# Side-chain substitutions in a nanobody designed against a DUF2325 protein

The target is a DUF2325 domain-containing protein from a Polyangiaceae bacterium, and the sequence used may be just one domain of it. The site comprises a β-strand, a helix near the C-terminus and the adjoining loops. All structures and outcomes below are computed predictions, untested by experiment.

Target sequence: MSKIVQRNNGSFLEAGMRIAVIGGHDRSEVALGAVARESGHELEFHPGHVGGRGANEIRRIVARADLVVVVTDVNSHGAVNVARGEARKHHHRVVYTKRFGTHQLERLLMAG

Starting nanobody: QVQLVESGGGVVQPGRSLRLSCAASGSVSSINVMGWYRQAPGKQRELVASINSDGSRTNYADSVKGRFTISRDNSKNTMYLQMNSLKPEDTAVYYCYAFALYPPTPYIYDADDYWGQGTQVTVSS

Here is the predicted structure of the unmutated complex.
């Protein structure tokens, strides 16, 4: 029953999603954000370091997201674990991927 | 985990047609989006067309709209690109592409993408 009240249209292609990307290269943030906005979404990026305030930053980003992408090739084990735990707490969908550039984002948003 | 094999490329005169095929094997039930990219000499690889799993969503580059049609036969795990009214500027290596989501649960997915080896399309007199 829990899924019914949360769905806009029941797919990855829900309108107006907030997408969290945890990990990957910093340089991708601007291009990823542009693709998301063109598709009617918002994207928040975190490079995946957990030192200092990093873990809490990841938790806040993940908590407010509708979809979480965890990039495993450019990330830390700590960031992956923090993102996984927070997404599970909120029953968010999580996509694990080795690489995540603009064409993967476009294909992900088309999946459904 | 997914292998993609293209076929159907060749040399044709302007105005003629070709049909490209891409046969997928391996973990094919996990493929959500397939597509064709092309790369001409000296140019960056560009998206030509893409199609989602049930064919309900398609996307085309502006340069091919009205001339190319992407389709997919899930019973054969094969994607097609029908290329009509071919022009010299369509000359390129055409690559099959697949985007897979591996859902062990409804909340957790592993994503991967896969490329074919490419098939040459040459449009010249």
């Amino acid at each position: 029953m829990s899924k019914i009240v949360q769905r806009n249209n029941g797919s990855f292609l829900e309108a107006g999603m907030r997408i969290a990307v945890i990990g990957g290269h910093d340089r991708s943030e601007v291009a990823l954000g542009a693709v998301a906005r063109e598709s009617g979404h918002e994207l928040e990026f975190h490079p995946g370091h957990v030192g200092g305030r990093g873990a809490n930053e990841i938790r806040r980003i993940v908590a407010r997201a509708d979809l979480v992408v965890v990039v495993t090739d450019v990330n830390s084990h700590g960031a992956v674990n923090v993102a996984r735990g927070e997404a599970r707490k909120h029953h968010h969908r999580v996509v694990y991927t080795k690489r995540f550039g603009t064409h993967q984002l476009e294909r992900l948003l088309m999946a459904g | 985990q997914v292998q993609l094999v293209e076929s159907g490329g060749g040399v044709v005169q302007p105005g003629r047609s070709l049909r490209l095929s891409c046969a997928a094997s391996g973990s094919v039930s996990s493929i959500n989006v397939m597509g064709w990219y092309r790369q001409a000499p000296g140019k960056q690889r560009e998206l030509v067309a893409s199609i989602n799993s049930d064919g309900s969503r398609t996307n085309y580059a502006d340069s091919v709209k009205g001339r190319f049609t992407i389709s997919r036969d899930n019973s054969k795990n094969t994607m097609y690109l029908q290329m009509n009214s071919l022009k010299p500027e369509d000359t390129a290596v055409y690559y099959c592409y697949a985007f897979a989501l591996y859902p062990p649960t409804p909340y957790i997915y592993d994503a991967d993408d896969y490329w074919g080896q490419g098939t040459q399309v040459t449009v010249s007199s």

Numbering is sequential along each chain and follows no antibody scheme. Initially, the nanobody's CDR3 pairs backbone to backbone with the target strand at Val94 and Tyr96, while residues from all three CDRs and the framework meet the target's His103 to Ala111. Each mutant is made from, and compared with, the best design so far, called the template.

## 1. Positions 32, 107 and 110

The first mutant has glycine in place of Asn32 (CDR1), glycine in place of Tyr107 and asparagine in place of Asp110 (both CDR3). It ranks higher and becomes the template.

Binder Gly107 gives up packing against target His91 but keeps its backbone hydrogen bond to Val94, which needs no side chain. Position 32 loosens its contact with target Ala111, and position 110 still only grazes target Tyr96. These contacts do not explain the gain.

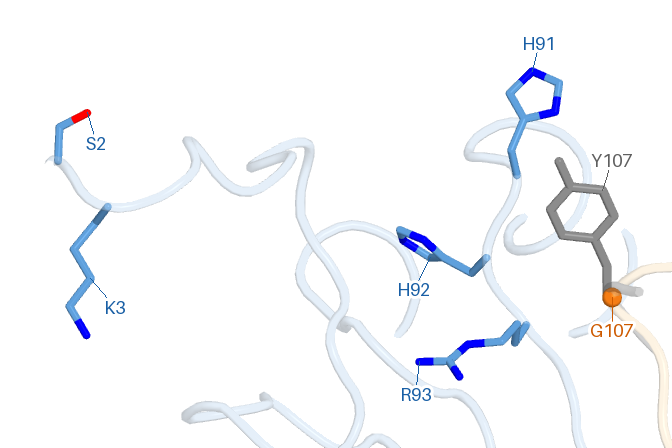
Glycine in place of Tyr107 near target His91, His92 and Arg93, with the old side chain gray, the new one orange and target residues blue. Dashes in these pictures mark polar contacts in a single prediction; the description keeps to bonds found in a majority of the models.

## 2. Positions 57, 59 and 111

With serine in place of Arg57, aspartate in place of Asn59 (both CDR2) and tyrosine in place of Ala111 (CDR3), predicted binding is far weaker.

No reliable binding arrangement emerges. In the template, binder Arg57 hydrogen-bonds to the backbone of target Leu109 and Met110, which serine may be too short to reach, and Asn59 is peripheral. Binder Ala111 pairs with target Tyr96, where an aromatic ring could crowd the strand.

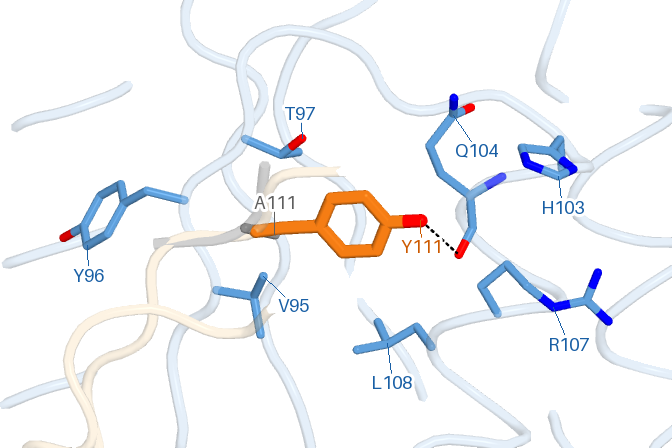
Tyrosine in place of binder Ala111, with target Val95, Tyr96, Thr97 and Leu108.

## 3. Positions 97 and 113

Lysine in place of Tyr97 and glycine in place of Asp113, both in CDR3, are predicted to diminish binding greatly.

The complex cannot be modelled with confidence. Binder Tyr97 normally lies against target Arg107, while Asp113 forms a salt bridge with that arginine and a hydrogen bond with Gln104. Removing the acid and adding a positive charge probably makes this region inhospitable to the arginine.

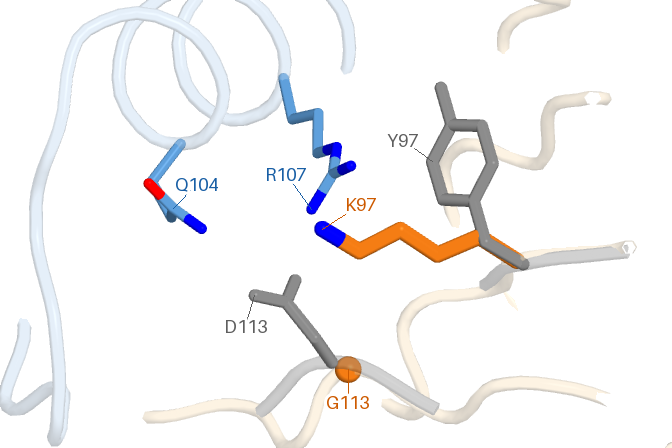
Lysine in place of Tyr97 and glycine in place of Asp113, overlaid on the template's pose beside target Gln104 and Arg107.

## 4. Positions 58, 97 and 101

This mutant carries aspartate in place of Thr58 (CDR2) and glycine in place of both Tyr97 and Leu101 (CDR3). It ranks far lower.

Position 58 remains marginal, but neither glycine replaces the lost packing of binder Tyr97 on target Arg107 or of Leu101 on target Leu108. The nanobody shifts, its Tyr102 meeting Leu108 and its Tyr109 leaving target Val95. The helix appears to need substantial side chains against it.

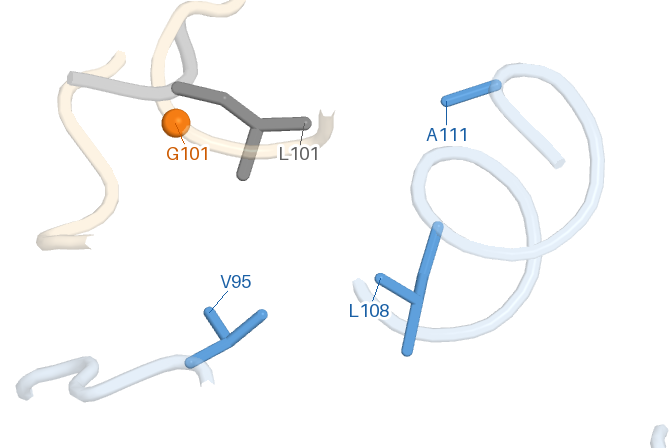
Glycine in place of Leu101, near target Val95, Leu108 and Ala111.

## 5. Positions 110 and 111

Predicted binding is weaker with aspartate in place of Asn110 and valine in place of Ala111 in CDR3.

Position 110 stays at the fringe. Binder Val111 packs against target Val95 and Thr97, but alanine's backbone hydrogen bond to Tyr96 disappears, as does the contact of binder Leu101 with target Leu108. The added bulk may disturb the strand pairing.

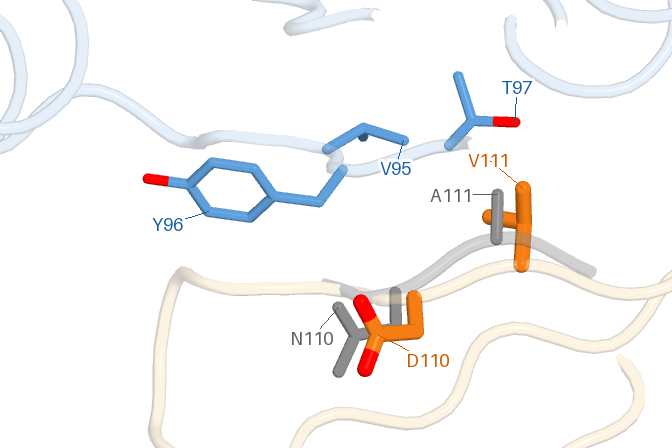
Valine in place of Ala111 and aspartate in place of Asn110, beside target Val95, Tyr96 and Thr97.

## 6. Positions 54 and 108

Serine in place of Asp54 (CDR2), together with valine in place of Ile108 (CDR3), is predicted to boost binding. Both pass into the template.

Binder Val108 packs on target Tyr96 as isoleucine did. Whereas Asp54 had no lasting contact, Ser54 hydrogen-bonds to the backbone of the target's last residue, Gly112. Binder Asn52 and Ser53 also bond to this terminal stretch, although Arg57 releases target Leu109 and Tyr109 leaves target Arg93. A neutral serine plausibly suits the C-terminal carboxylate better than an acid, but the substitutions are not tested separately.

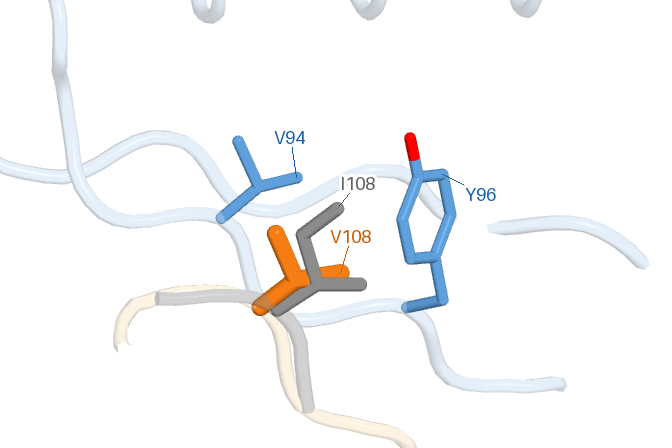
Valine in place of Ile108, with target Val94 and Tyr96.

## 7. Positions 50 and 53

A CDR2 mutant with tryptophan in place of Ser50 and methionine in place of Ser53 ranks far lower.

Binder Trp50 still touches target Met110, but Met53 loses serine's hydrogen bond to target Gly112, and binder Asn52 detaches from both. Larger, less polar side chains seem to keep the loop from the target's terminal backbone.

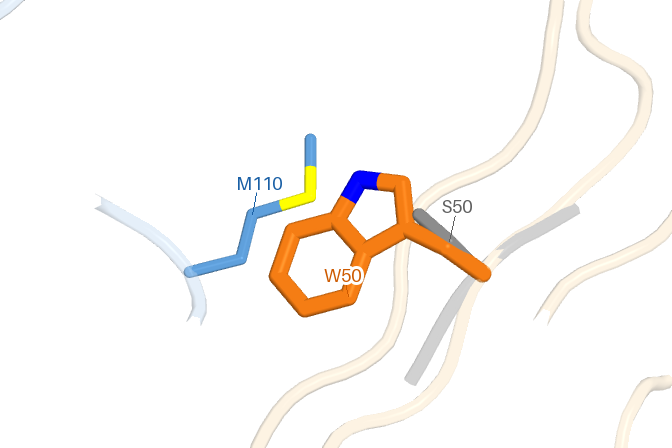
Tryptophan in place of Ser50, against target Met110.

## 8. Positions 33 and 57

When isoleucine stands in place of Val33 (CDR1) and histidine in place of Arg57 (CDR2), predicted binding is weaker.

Binder Ile33 trades contact with target Ala111 for Arg107, and the shorter His57 no longer reaches target Leu13. Both still touch target Met110, but binder Ser50 and Asn52 stop packing on it, and Asn52 loses its bond to target Gly112. The fit around the methionine may be sensitive to shape.

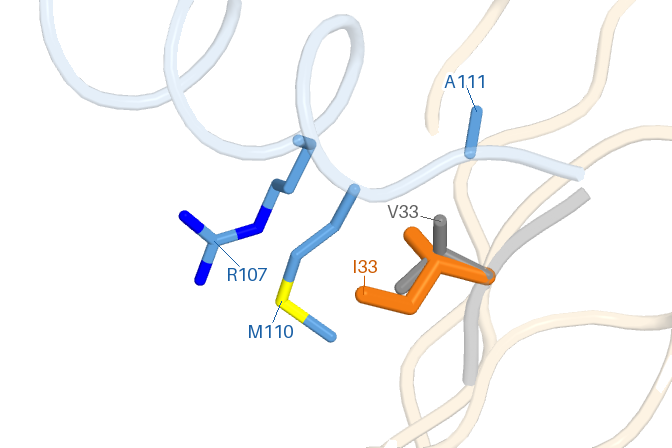
Isoleucine in place of Val33, with target Arg107, Met110 and Ala111.

## 9. Positions 33 and 53

Serine in place of Val33 (CDR1) and arginine in place of Ser53 (CDR2) are predicted to diminish binding sharply.

Binder Ser33 gains a hydrogen bond to the backbone of target Arg107 but leaves target Ala111. Binder Arg53 finds no stable partner, and Asn52 and Ser54 lose bonds to target Met110 and Gly112, respectively. New contacts from framework Tyr37 to target His103 and Glu106 apparently cannot compensate.

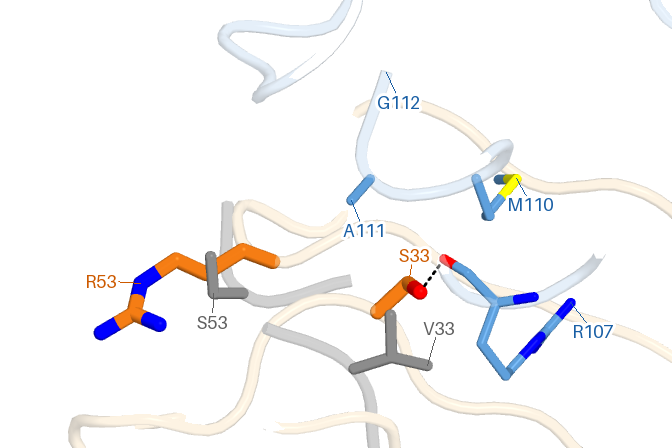
Serine in place of Val33 and arginine in place of Ser53, near target Arg107, Met110, Ala111 and Gly112.

## 10. Positions 32 and 109

Here the substitutions are leucine in place of Gly32 (CDR1) and arginine in place of Tyr109 (CDR3). Predicted binding is much weaker.

Binder Arg109 preserves the strand pairing but loses tyrosine's packing on target Gly10, Phe12 and Val95, a largely nonpolar patch probably ill suited to a charge. Binder Leu32 gains packing on target Phe12 and Ala111, while Ser50 and Asn52 withdraw from target Met110.

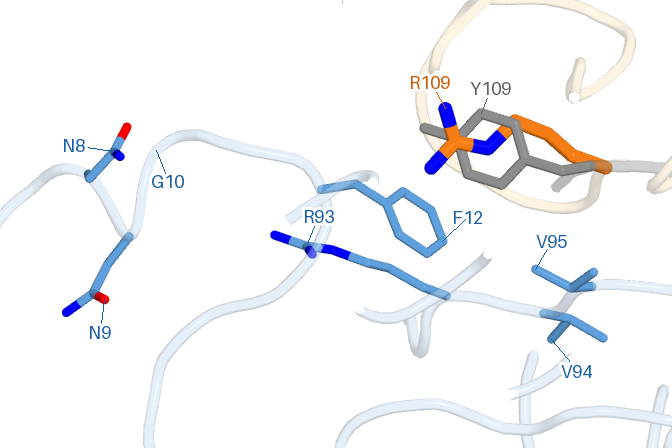
Arginine in place of Tyr109, with target Gly10, Phe12, Val94 and Val95.

## 11. Positions 52 and 109

The mutant with leucine in place of Asn52 (CDR2) and methionine in place of Tyr109 (CDR3) ranks much lower.

Binder Met109 retains the strand pairing and touches target Phe12 and Val95, though not Gly10. Leucine resembles asparagine in size but lacks the amide that bonded to the backbone of target Met110 and Gly112. The pose moves and binder Ser53 and Ser54 also release Gly112, suggesting that these polar contacts depend on one another.

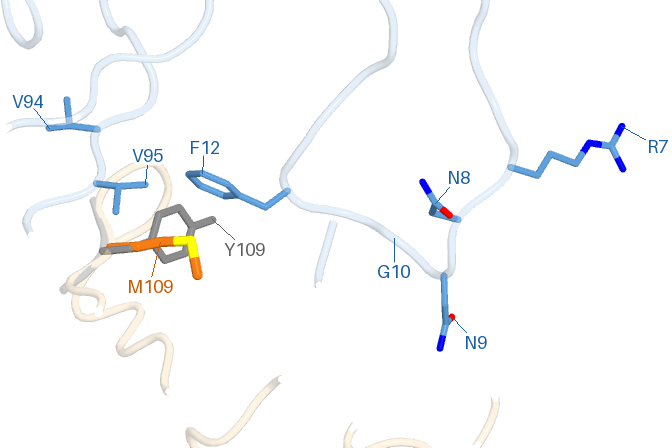
Methionine in place of Tyr109, with target Gly10, Phe12 and Val95.

## 12. Positions 33, 107 and 109

Predicted binding is far weaker with alanine in place of Val33 (CDR1), tyrosine in place of Gly107 and serine in place of Tyr109 (both CDR3).

Binder Tyr107 regains target His91, but Ala33 loses target Ala111, and Ser109 keeps only its backbone bonds. The nanobody repositions, and its Asn52 loses hold of the target's terminus. Strand pairing without the surrounding packing seems insufficient.

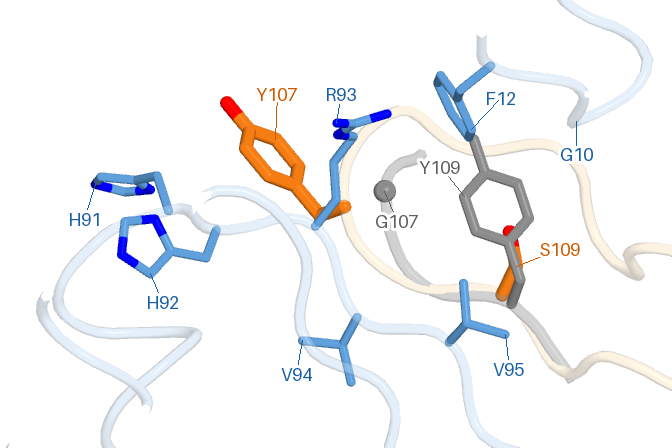
Serine in place of Tyr109 and tyrosine in place of Gly107, near target Phe12, His91, Val94 and Val95.

## 13. Positions 32, 56 and 101

Leucine in place of Gly32 (CDR1), alanine in place of Ser56 (CDR2) and tryptophan in place of Leu101 (CDR3) give a mutant that ranks far lower.

Its placement on the target is uncertain. In the template, binder Gly32 and Ser56 hardly meet the target, whereas Leu101 nestles among target Phe12, Val95 and Leu108. Tryptophan may overfill that space, especially with added bulk at position 32.

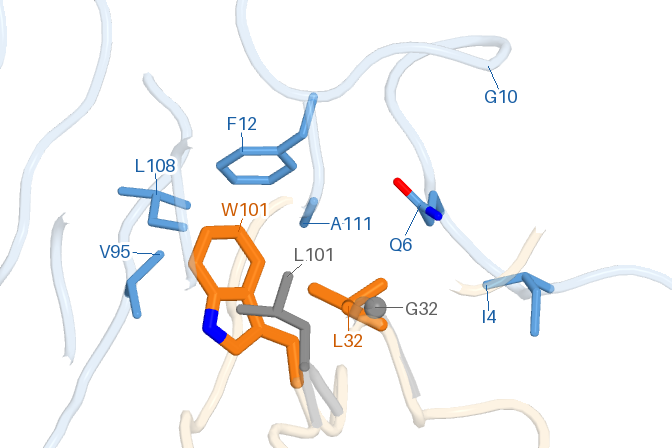
Tryptophan in place of Leu101 and leucine in place of Gly32, with target Phe12, Val95, Leu108 and Ala111.

## 14. Positions 104 and 113

With isoleucine in place of Pro104 and glutamate in place of Asp113, both in CDR3, predicted binding is stronger. This mutant becomes the template.

Binder Ile104 just brushes target Tyr96, where proline had no steady contact. Binder Glu113 moves the salt bridge from target Arg107 to Arg99, and both packs against and hydrogen-bonds to Gln104. Binder Val33, Tyr37 and Val108 add packing on target Arg107, His103 and Val94, respectively. Glutamate's longer reach may help, though removing proline could also relax the loop.

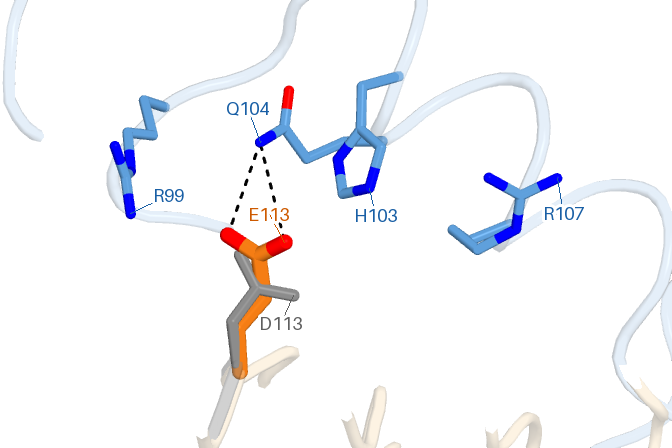
Glutamate in place of Asp113, with target Arg99, Gln104 and Arg107.

## 15. Positions 50, 101 and 107

Histidine in place of Ser50 (CDR2), with valine in place of Leu101 and arginine in place of Gly107 (both CDR3), is predicted to diminish binding.

The binder's new arginine spreads over target His91, His92 and Arg93, and His50 adds contact with target Arg107. However, binder Val101 keeps only target Phe12, losing Val95 and Leu108. Contacts at the edge seem a poor exchange for central hydrophobic packing.

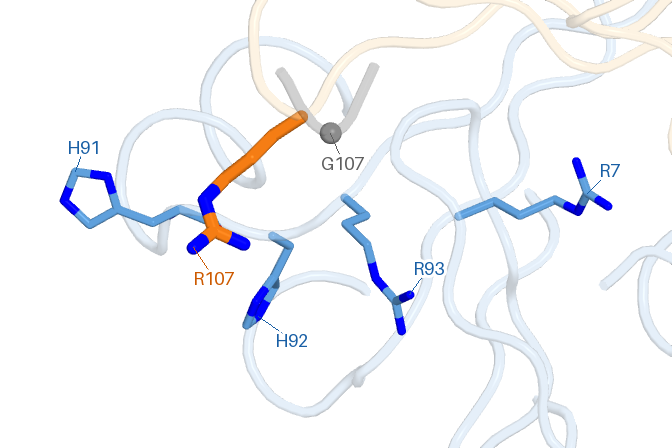
Arginine in place of Gly107, beside target His91, His92 and Arg93.

## 16. Positions 32, 97 and 107

This mutant has asparagine in place of Gly32 (CDR1), phenylalanine in place of Tyr97 and lysine in place of Gly107 (both CDR3). It ranks lower.

Binder Asn32 packs on target Ala111, and Lys107 reaches target His91 and Arg93. Binder Phe97 keeps target Arg107 but loses His103, hinting at a role for the tyrosine hydroxyl. Binder Val33 and Ser50 also lose packing on the helix.

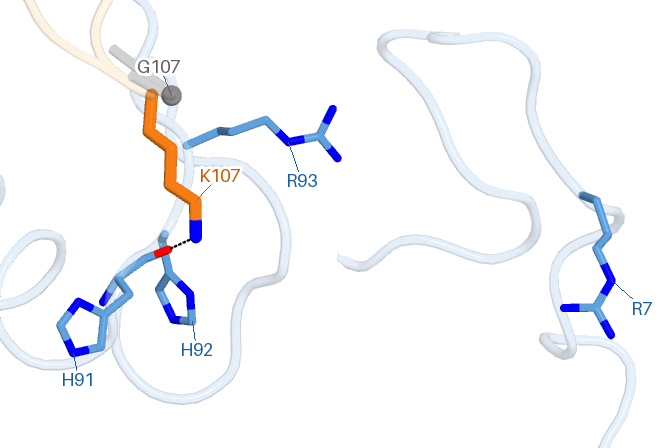
Lysine in place of Gly107, beside target His91 and Arg93.

## 17. Positions 32 and 107

Predicted binding is weaker with leucine in place of Gly32 (CDR1) and aspartate in place of Gly107 (CDR3).

Both add packing, binder Leu32 on target Ile4 and Ala111 and Asp107 on target Arg93. Yet binder Arg57 leaves target Leu13, and Leu101 leaves target Leu108. One or both glycines may allow a loop conformation that seats other residues better.

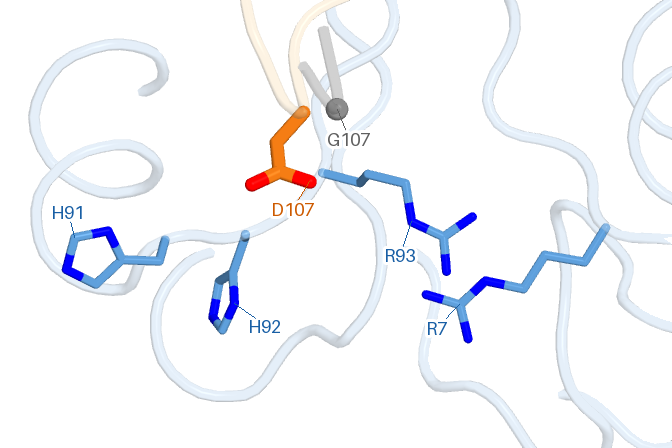
Aspartate in place of Gly107, near target Arg7, His91 and Arg93.

## 18. Positions 109, 110 and 111

A CDR3 mutant with proline in place of Tyr109, tyrosine in place of Asn110 and methionine in place of Ala111 ranks far lower.

Binder Tyr110 packs on target Tyr96, and Met111 on target Val95, Thr97, Phe100 and Leu108. Proline, however, has no backbone NH, and binder positions 109 and 107 both lose their bonds to target Val94. Tyrosine's contacts with target Gly10 and Phe12 also vanish. The shortened pairing probably outweighs the extra packing.

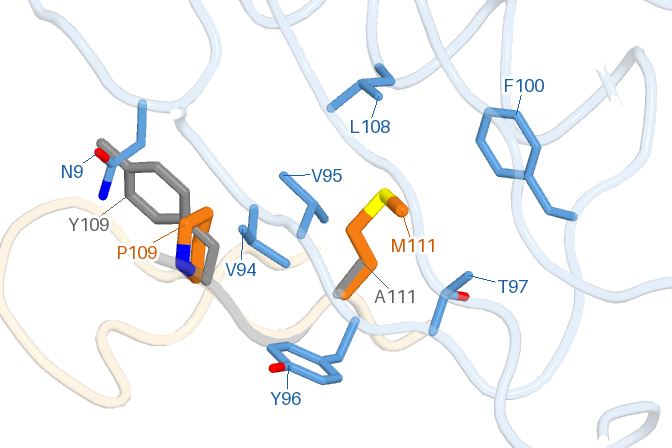
Proline in place of Tyr109 and methionine in place of Ala111, with target Val94, Val95, Tyr96, Thr97 and Leu108.

## The resulting design and the target's preferences

Mutant 14 is the best overall, ranking far higher than the starting nanobody, with a confidently predicted interface. It accumulates Gly32, Ser54, Ile104, Gly107, Val108, Asn110 and Glu113.

Final nanobody: QVQLVESGGGVVQPGRSLRLSCAASGSVSSIGVMGWYRQAPGKQRELVASINSSGSRTNYADSVKGRFTISRDNSKNTMYLQMNSLKPEDTAVYYCYAFALYPITPGVYNADEYWGQGTQVTVSS

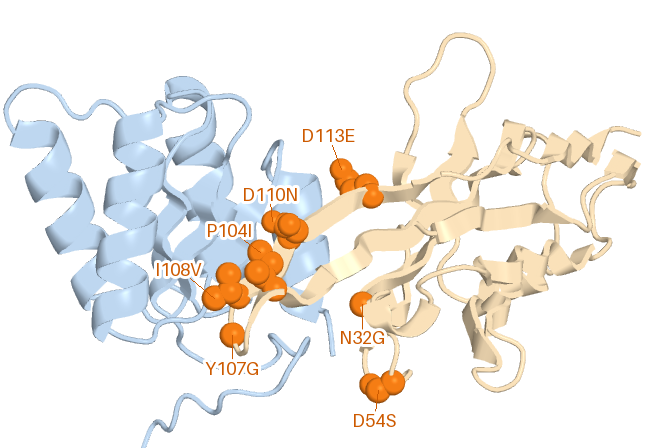
The final complex, with the target pale blue, the binder pale orange and side chains that differ from the start as orange spheres.

Since every mutant combines substitutions, preferences at single positions are inferences. Along the target strand, the predictions favor unbroken backbone pairing through binder positions 107, 109 and 111, with glycine, tyrosine and alanine there and valine at 108. Binder Tyr109 and the medium-sized hydrophobic Leu101 cover target Phe12 and Val95.

At the helix, they favor binder Tyr97 and Phe99 against target Arg107, framework Tyr37 hydrogen-bonding to target His103 and Arg107, and an acid at binder position 113, glutamate in the best design, facing target Arg99 and Gln104. Around target Met110 and the C-terminus, they favor binder Val33, a long Arg57 and the small, neutral, polar Ser50, Asn52, Ser53 and Ser54, with glycine at 32.

The predictions disfavor bulk at binder positions 32, 50, 53 and 111, replacement of the aromatic at 109, a much larger or smaller residue at 101, and a positive charge facing target Arg107. Added peripheral contacts are not expected to repay the loss of strand pairing, central packing or the hydrogen bonds to the target's terminus.